# Fitting a minibinder to MprA

A lone tryptophan sat in a helical site on the target, the transcriptional repressor MprA from Bacillota, with hydrophobic residues and a cluster of lysines nearby.

Target sequence: MQEILLLELFSRVYRRLVRRLAPLFQAEGFSGTEILVLWKVHKKGSLRATELAGHIGIPPSTFTGIFDRLVARGLLKRVPDPEDRRSVLVRGTPALKDFMGRFTVAVENELRSIFKSLPAESSRRILADLQLILQYLDREEGDGCGRVQKETN

Starting binder sequence: EDLDFFMTMLVINFFFDENPNISKESFDKVYKSFKEDFEEKYKDSPSYKDYLNRLELSFDGYYKEYFQ

Co-folded model of the target and the binder:
């Protein structure tokens, strides 16, 4: 039945894409939460530890464990806040910059390889059909409490 | 800057995919944090509208999947 095949193919495509990218994340042993922390610090340069924990919605005790692991790996450092000795600033190290640069290049190369393998017309059709399916699914659910629906294209 | 935005979206997607049991409160905190960073970085970009739409669609998609 075509509907069952469609759902099965969606699941397989997603899992295969995740498998293609998973080695890039797993090679360094990072969880998704750890990558989010590193990316935030990389982009912001320096943050208060409590502020960062709040930004990613985790308890401070859970964040402390993640932070300590990333400090031990040389990717983050603890810096005293000159305006409040009880506060700790989180800063990226040169190793973090190097890692994020290599990580970004690796992701770009993997995605470029995938896109080069597909004919451009096929990629356009797949994108259009997936967008159409999402539009139908959103319409059947109606307008929920979604924050994005006020600003659809 | 297209690559930078894509990497931001990839990090967001990877985080949510590993945290399907995230609370609504934590979800909202992550959204607000990324929205603020997005505005700071892309407010003056000629691609701002396109990037905003893509950011909002991604977060709405996860919200609907997890909480509806």
């Amino acid at each position: 039945m075509q509907e069952i095949l469609l759902l099965e193919l969606f699941s397989r495509v997603y899992r295969r894409l995740v498998r293609r990218l998973a080695p890039l994340f797993q090679a360094e042993g990072f969880s998704g939460t750890e990558i989010l922390v590193l990316w935030k610090v990389h982009k912001k340069g320096s943050l208060r530890a409590t502020e960062l924990a709040g930004h990613i919605g985790i308890p401070p005790s859970t964040f402390t464990g993640i932070f300590d692991r990333l400090v031990a790996r040389g990717l983050l450092k603890r810096v005293p806040d000159p305006e409040d000795r009880r506060s700790v600033l989180v800063r990226g190290t040169p190793a973090l910059k190097d890692f994020m640069g290599r990580f970004t290049v690796a992701v770009e190369n993997e995605l470029r390889s995938i896109f080069k393998s597909l004919p451009a017309e096929s990629s356009r059709r797949i994108l259009a059909d997936l967008q159409l399916i999402l539009q139908y699914l959103d319409r059947e659910e109606g307008d929920g409490c979604g924050r994005v629906q006020k600003e659809t294209n | 800057e297209d690559l930078d935005f894509f990497m931001t979206m990839l990090v967001i997607n990877f985080f949510f995919d590993e945290n399907p049991n995230i609370s609504k409160e934590s979800f909202d905190k992550v959204y607000k944090s990324f929205k603020e960073d997005f505005e700071e970085k892309y407010k003056d970009s000629p691609s701002y509208k396109d990037y905003l739409n893509r950011l909002e669609l991604s977060f709405d998609g996860y919200y609907k999947e997890y909480f509806q």

The binder had 68 residues. Its first helix lay against that tryptophan, target Trp39, while its second ran past target Lys40 and Lys44 toward the loop at target Gly57. All structures and binding effects here were computed, and only experiments could confirm them. Each variant placed replacements in the binder, starting from the best design so far, and was compared with that design.

## 1. p.Leu3Val/p.Glu18Leu

In helix 1, Leu3 rested on target Thr104 and Glu108, and Glu18 hydrogen-bonded to the backbone of target Gly32. Replacing both brought a large predicted loss, so the starting design stayed. The variant could not be placed reliably. Valine's shorter reach or the leucine side chain's inability to form hydrogen bonds may have been responsible.

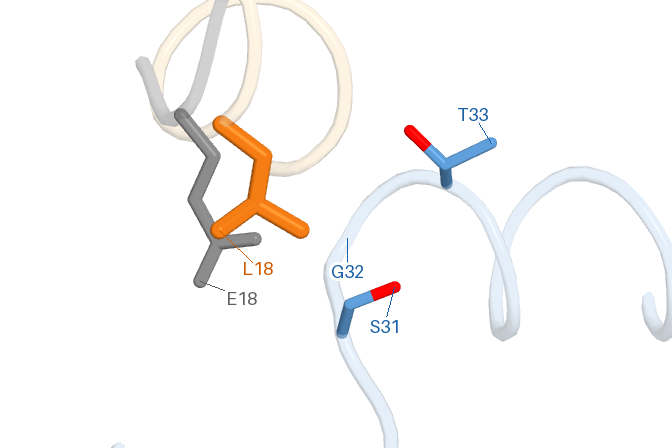
The p.Glu18Leu replacement on the earlier pose, with the old side chain gray, the new one orange, and target Ser31, Gly32 and Thr33 blue. Throughout, dashed lines are the polar contacts of just the one model drawn; the discussion ignores those that don't recur across predictions.

## 2. p.Glu40Ala/p.Gln68Met

Glu40 in helix 2 formed a salt bridge with target Lys44, while the terminal Gln68 had no lasting partner. Predicted binding was essentially unchanged, and the variant was not kept. Neither new residue engaged MprA, and binder Ser33 lost its hydrogen bond to target His55, suggesting that both polar links were dispensable.

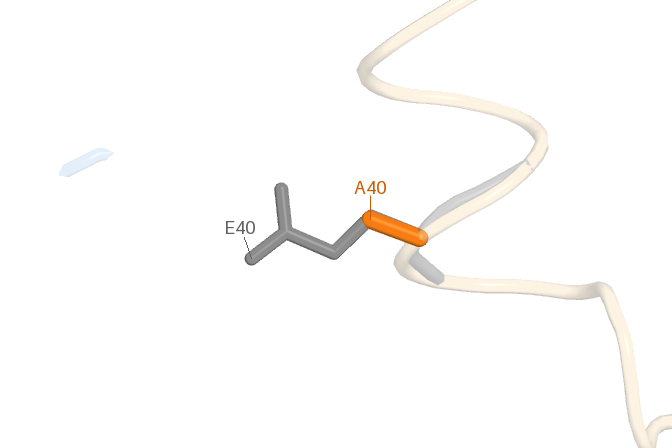
The p.Glu40Ala replacement, overlaid on the new pose, with no target residue near enough to draw.

## 3. p.Lys29Met/p.Asp37Trp/p.Asp60Tyr

In helix 2, Lys29 touched target Gly57 and Asp37 paired with target Lys40 and Lys44; Asp60 in helix 3 made no steady contact. A predicted loss ruled out the trio. No dependable binding arrangement emerged. Putting a bulky, neutral ring beside the lysines was a plausible cause, though it was not tested alone.

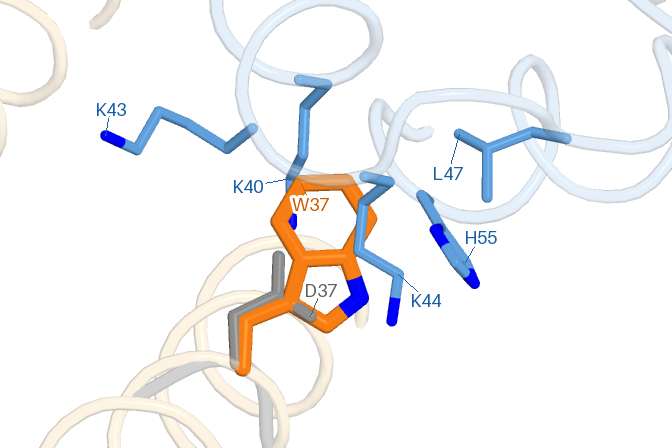
The p.Asp37Trp replacement on the earlier pose, near target Lys40, Lys43, Lys44 and His55.

## 4. p.Leu10Asn

Leu10 in helix 1 nestled against target Leu21, Phe25 and Val107. This single replacement caused a large predicted loss and was dropped. The binder's placement became uncertain, probably because a short, polar amide gave up water without finding partners in this oily patch.

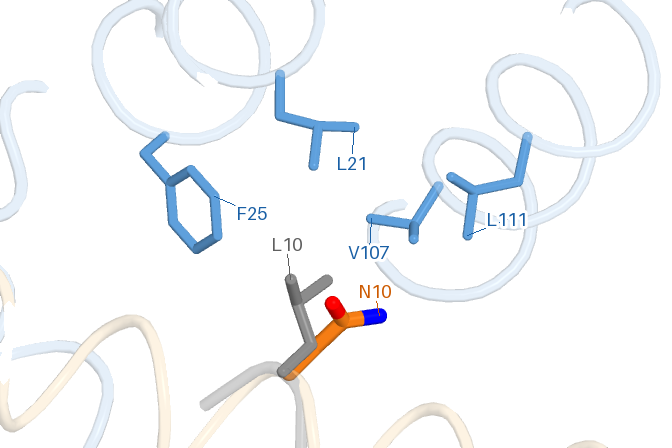
The p.Leu10Asn replacement on the earlier pose, among target Leu21, Phe25, Val107 and Leu111.

## 5. p.Phe6Trp/p.Phe14Met/p.Tyr31Leu

Along helix 1, Phe6 met target Leu111 and Phe14 met target Phe25 and Gly32; Tyr31 in helix 2 had no regular target partner. The result was a predicted loss, leaving the starting design in place. Without a trustworthy model of the complex, altered interface packing could not be separated from effects on the binder's fold.

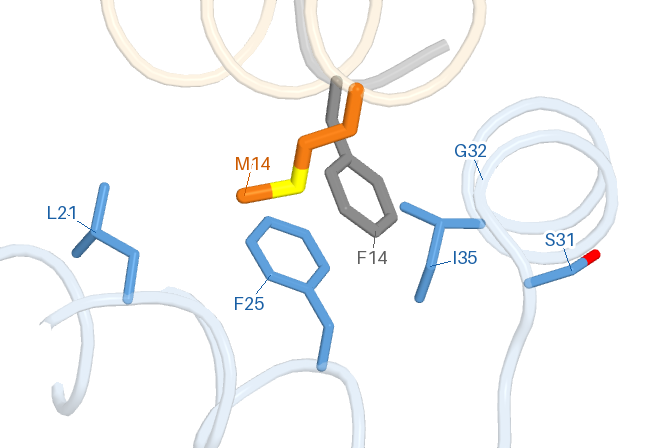
The p.Phe14Met replacement on the earlier pose, beside target Leu21, Phe25, Gly32 and Ile35.

## 6. p.Glu18Asp

Glu18, hydrogen-bonded to the backbone of target Gly32, was shortened by one carbon. A predicted gain made this the best design so far. Asp18 sat against target Gly32 and hydrogen-bonded to both backbone and side chain of target Thr33, although binder Leu10 left target Phe25. The shorter acid probably fitted better at the start of this target helix, where exposed backbone amides could welcome a negative charge.

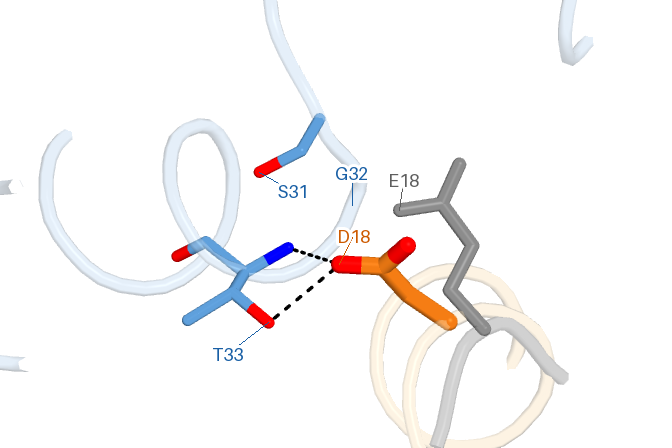
The p.Glu18Asp replacement, overlaid on the new pose, beside target Ser31, Gly32 and Thr33.

## 7. p.Asp18Thr/p.Val30Gln

Asp18 engaged target Gly32 and Thr33, and Val30 in helix 2 leaned on target Ile56. The pair was rejected after a large predicted loss. No reliable placement remained. Removing the charge, making a hydrophobic contact polar, or both could have done the damage.

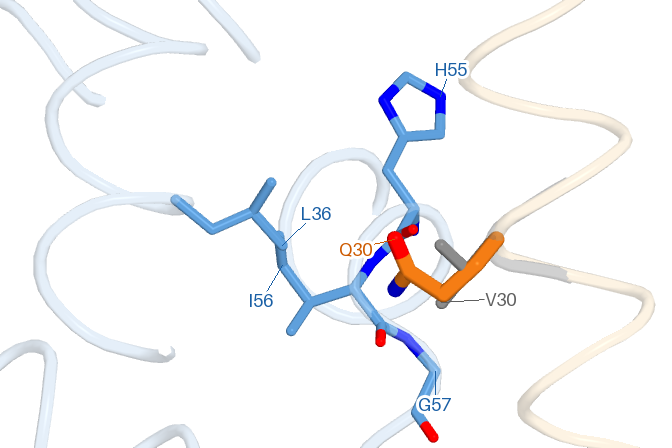
The p.Val30Gln replacement on the earlier pose, near target Leu36, His55, Ile56 and Gly57.

## 8. p.Asp37Asn

Binder Asp37 formed salt bridges with target Lys40 and Lys44. Its neutral counterpart produced a large predicted loss and was discarded. The modelled complex was too uncertain to interpret, but because asparagine nearly preserved the shape, the missing negative charge was the likely cause.

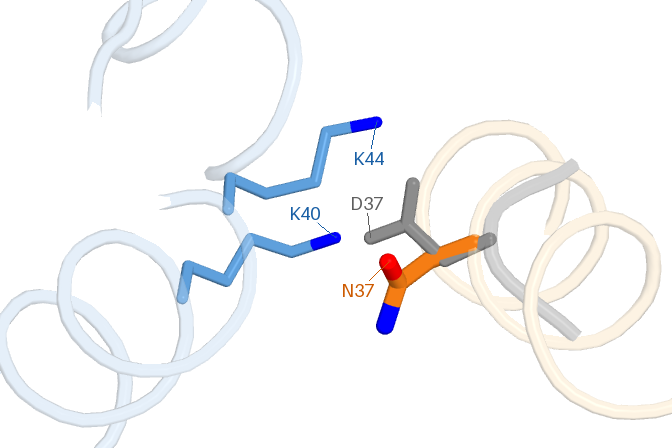
The p.Asp37Asn replacement on the earlier pose, facing target Lys40 and Lys44.

## 9. p.Leu3Glu

Leu3, near the start of helix 1, touched target Thr104 and Glu108. The prediction showed no clear gain or loss, so leucine stayed. Glu3 lay near the like charge of target Glu108, while binder Leu10 regained target Phe25 and binder Phe14 met target Gly32, perhaps compensating. Binder Asp18 switched its hydrogen bonding from target Thr33 to the Gly32 backbone.

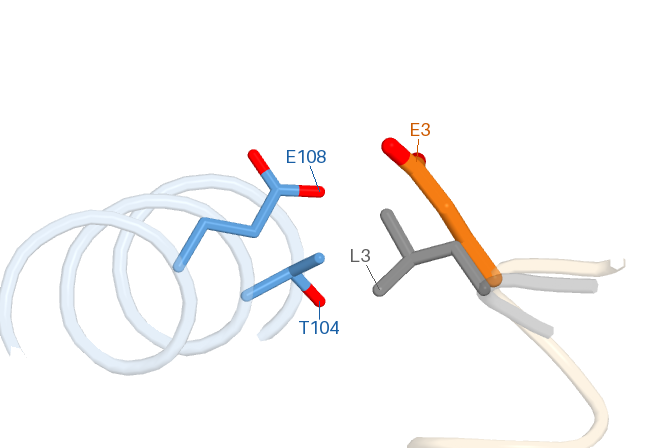
The p.Leu3Glu replacement beside target Thr104 and Glu108.

## 10. p.Ser26Gln/p.Lys41Ser

In helix 2, Ser26 touched target Gly57 and hydrogen-bonded to its backbone, while Lys41 sat near the like charge of target Lys43. Together the replacements gave a predicted gain and were carried forward. The binder shifted, and its Gln26 bonded to the backbone of target Ile56 while still touching Gly57. Ser41 made no steady contact. Binder Thr8 lost its bond to target Trp39, and binder Asp18 traded target Thr33 for the Gly32 backbone. Relief of repulsion, glutamine's longer reach, or both may have helped.

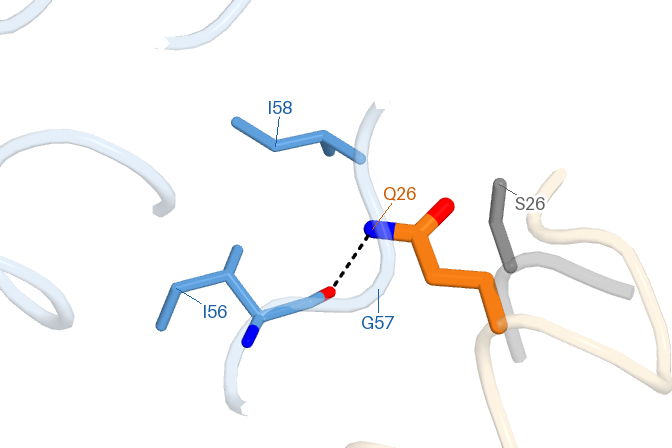
The p.Ser26Gln replacement beside target Ile56, Gly57 and Ile58.

## 11. p.Asp18Asn/p.Gln68Asn

Asp18 now rested on target Gly32 and bonded to its backbone; Gln68 remained outside the interface. A large predicted loss followed, and neither replacement was retained. The variant had no convincing position on MprA. Neutralizing binder residue 18 seemed the likelier cause, although the terminal replacement could not be excluded.

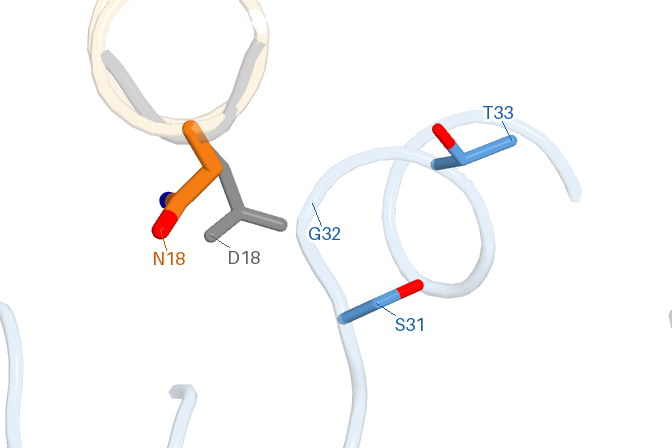
The p.Asp18Asn replacement on the earlier pose, near target Ser31, Gly32 and Thr33.

## 12. p.Phe14Ile/p.Tyr51Lys/p.Lys64Tyr

Phe14 contacted target Phe25, Gln26, Gly32 and Ile35, whereas Tyr51 and Lys64 in helix 3 had no lasting target partners. With a predicted gain, this became the best design so far. Ile14 touched target Ala22 and Phe25, and the other two stayed off the interface. A compact, branched side chain may have fitted better, but the helix 3 replacements could also have contributed.

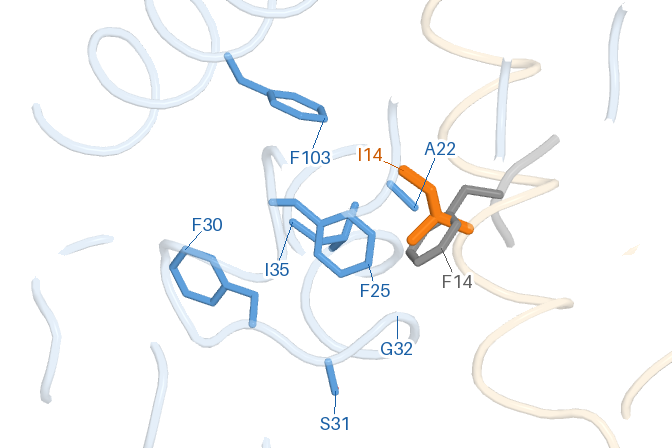
The p.Phe14Ile replacement among target Ala22, Phe25, Gly32, Ile35 and Phe103.

## 13. p.Leu10Tyr/p.Leu57Ala

Leu10 now lay against target Val18, Leu21, Phe103 and Val107; Leu57 in helix 3 had no steady target contact. The variant showed a predicted loss and was set aside. Tyr10 added hydrogen bonds to the backbone of target Leu21 and Ala22 but left Val107. Binder Asn13 and Ile14 lost touch with target Val18 and Ala22, respectively. The rigid ring may have disturbed its neighbours, or alanine may have loosened the binder's fold.

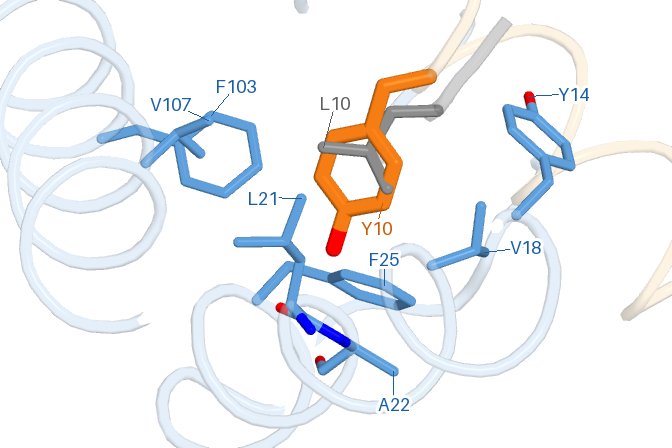
The p.Leu10Tyr replacement among target Val18, Leu21, Ala22, Phe103 and Val107.

## 14. p.Leu10Arg/p.Tyr48Leu

Leu10 again began against target Val18, Leu21, Phe103 and Val107, with Tyr48 of helix 3 off the interface. This pair yielded a predicted gain and was adopted. Arg10 kept contact with target Leu21 and Val107, while binder Ile14 exchanged target Ala22 for Leu21, Ile35 and Phe103. Unlike asparagine, arginine could plausibly pack with its long carbon stem while keeping its polar tip in water. The contribution of Leu48 remained unresolved.

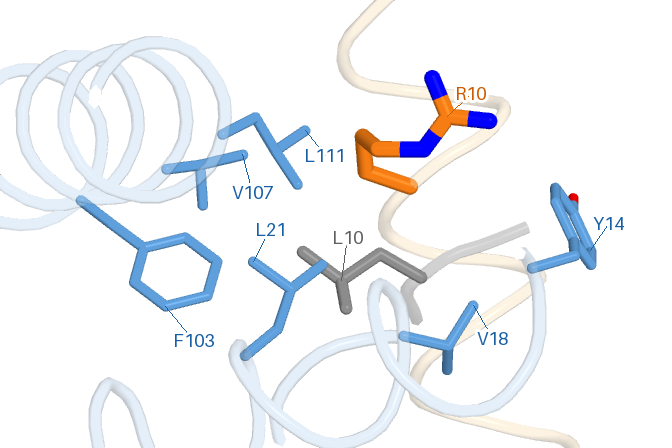
The p.Leu10Arg replacement among target Tyr14, Val18, Leu21, Phe103 and Val107.

## 15. p.Val11Leu/p.Asp17Gln/p.Leu57Lys

In helix 1, Val11 fitted against target Ile35, Leu36 and Trp39, and Asp17 paired with target Arg15 and Arg19 while touching Val18. Binder Leu57 had no target partner. The predicted loss was large, and all three replacements were dropped. The binder moved, Leu11 traded target Leu36 for Phe25, and Gln17 only grazed target Gln26. Lost salt bridges, crowding at binder position 11 or a disturbed helix 3 could each have mattered.

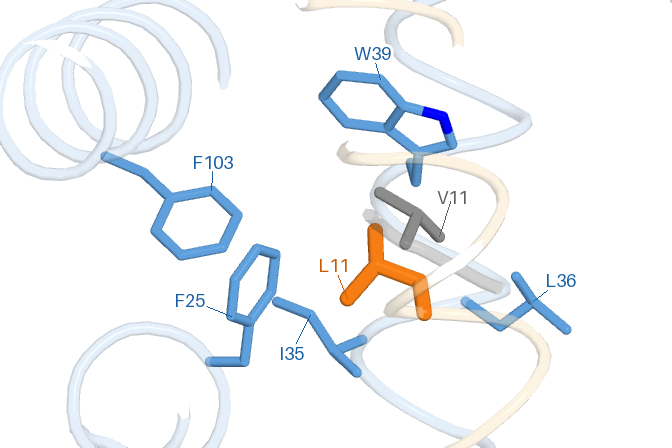
The p.Val11Leu replacement among target Phe25, Ile35, Leu36, Trp39 and Phe103.

## 16. p.Glu56Asp

Glu56 in helix 3 made no persistent contact with MprA. Shortening it led to a predicted loss, so glutamate stayed. Asp56 also lacked a partner, but binder Asp17 lost its salt bridge to target Arg19. The contacts did not explain this distant effect.

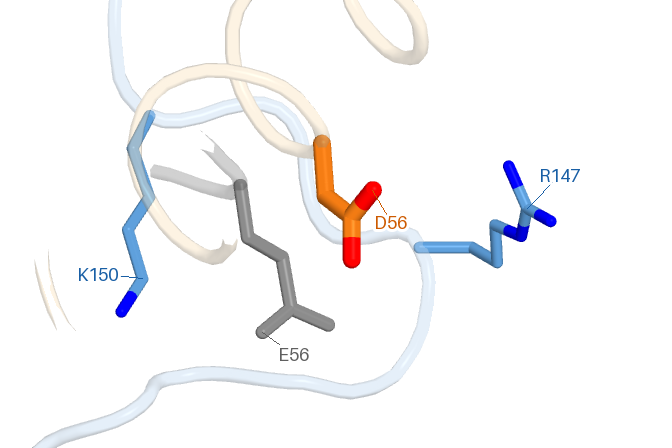
The p.Glu56Asp replacement with target Arg147 and Lys150.

## 17. p.Gln26Asn/p.Leu57Phe

Binder Gln26 bonded to the backbone of target Ile56 and touched Gly57, while binder Leu57 lay outside the interface. A large predicted loss eliminated this variant. Asn26 bonded to the backbone of target Gly57 instead, and the binder shifted, with its Arg10 leaving target Leu21 and Val107 for Val18 and Phe25. Either the shorter amide or the added bulk in helix 3 may have driven the movement.

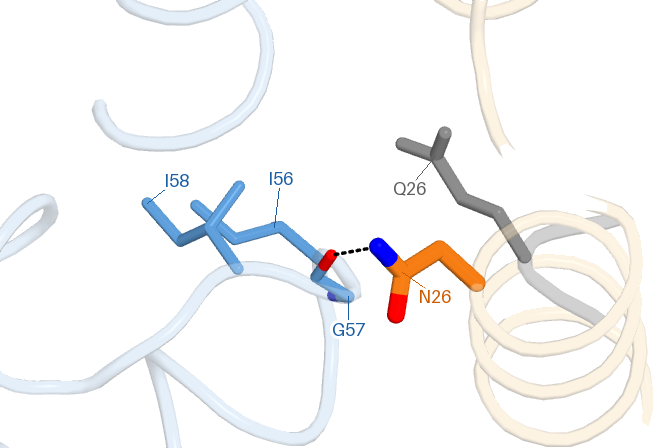
The p.Gln26Asn replacement beside target Ile56, Gly57 and Ile58.

## The final design and what MprA wanted

Variant 14 was the overall best, with a confidently modelled interface and a large predicted gain over the start. It carried p.Leu10Arg/p.Phe14Ile/p.Glu18Asp/p.Ser26Gln/p.Lys41Ser/p.Tyr48Leu/p.Tyr51Lys/p.Lys64Tyr.

Final binder sequence: EDLDFFMTMRVINIFFDDNPNISKEQFDKVYKSFKEDFEESYKDSPSLKDKLNRLELSFDGYYYEYFQ

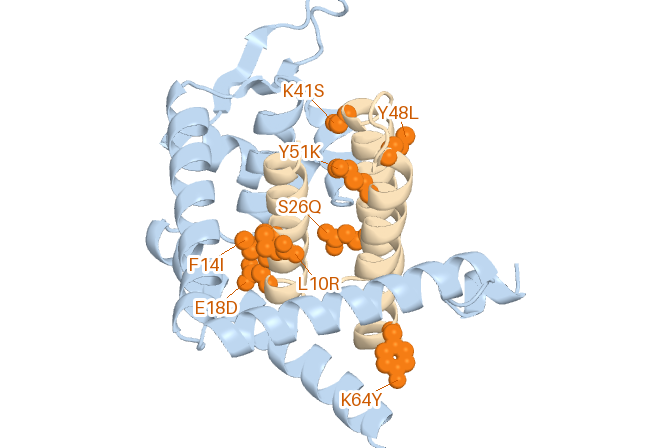
The whole final complex, with the target pale blue, the binder pale orange and side chains differing from the start as orange spheres.

The predictions favored a hydrophobic face on helix 1: Met7 and Val11 against target Trp39, flanked by binder Phe6, Ile14 and Phe15. Binder position 10 suited an aliphatic stretch, from leucine or arginine. Around this core they favored acids, most clearly Asp37 at target Lys40 and Lys44 and Asp18 at target Gly32, and probably Asp17 at target Arg15 and Arg19. Binder Gln26 and a neutral residue 41 were favored as a pair.

They argued against neutralizing those acids or placing a short polar group at binder position 10. Helix 3 also called for care: shortening Glu56 brought a predicted loss, as did every variant that replaced Leu57, although that residue was never changed alone.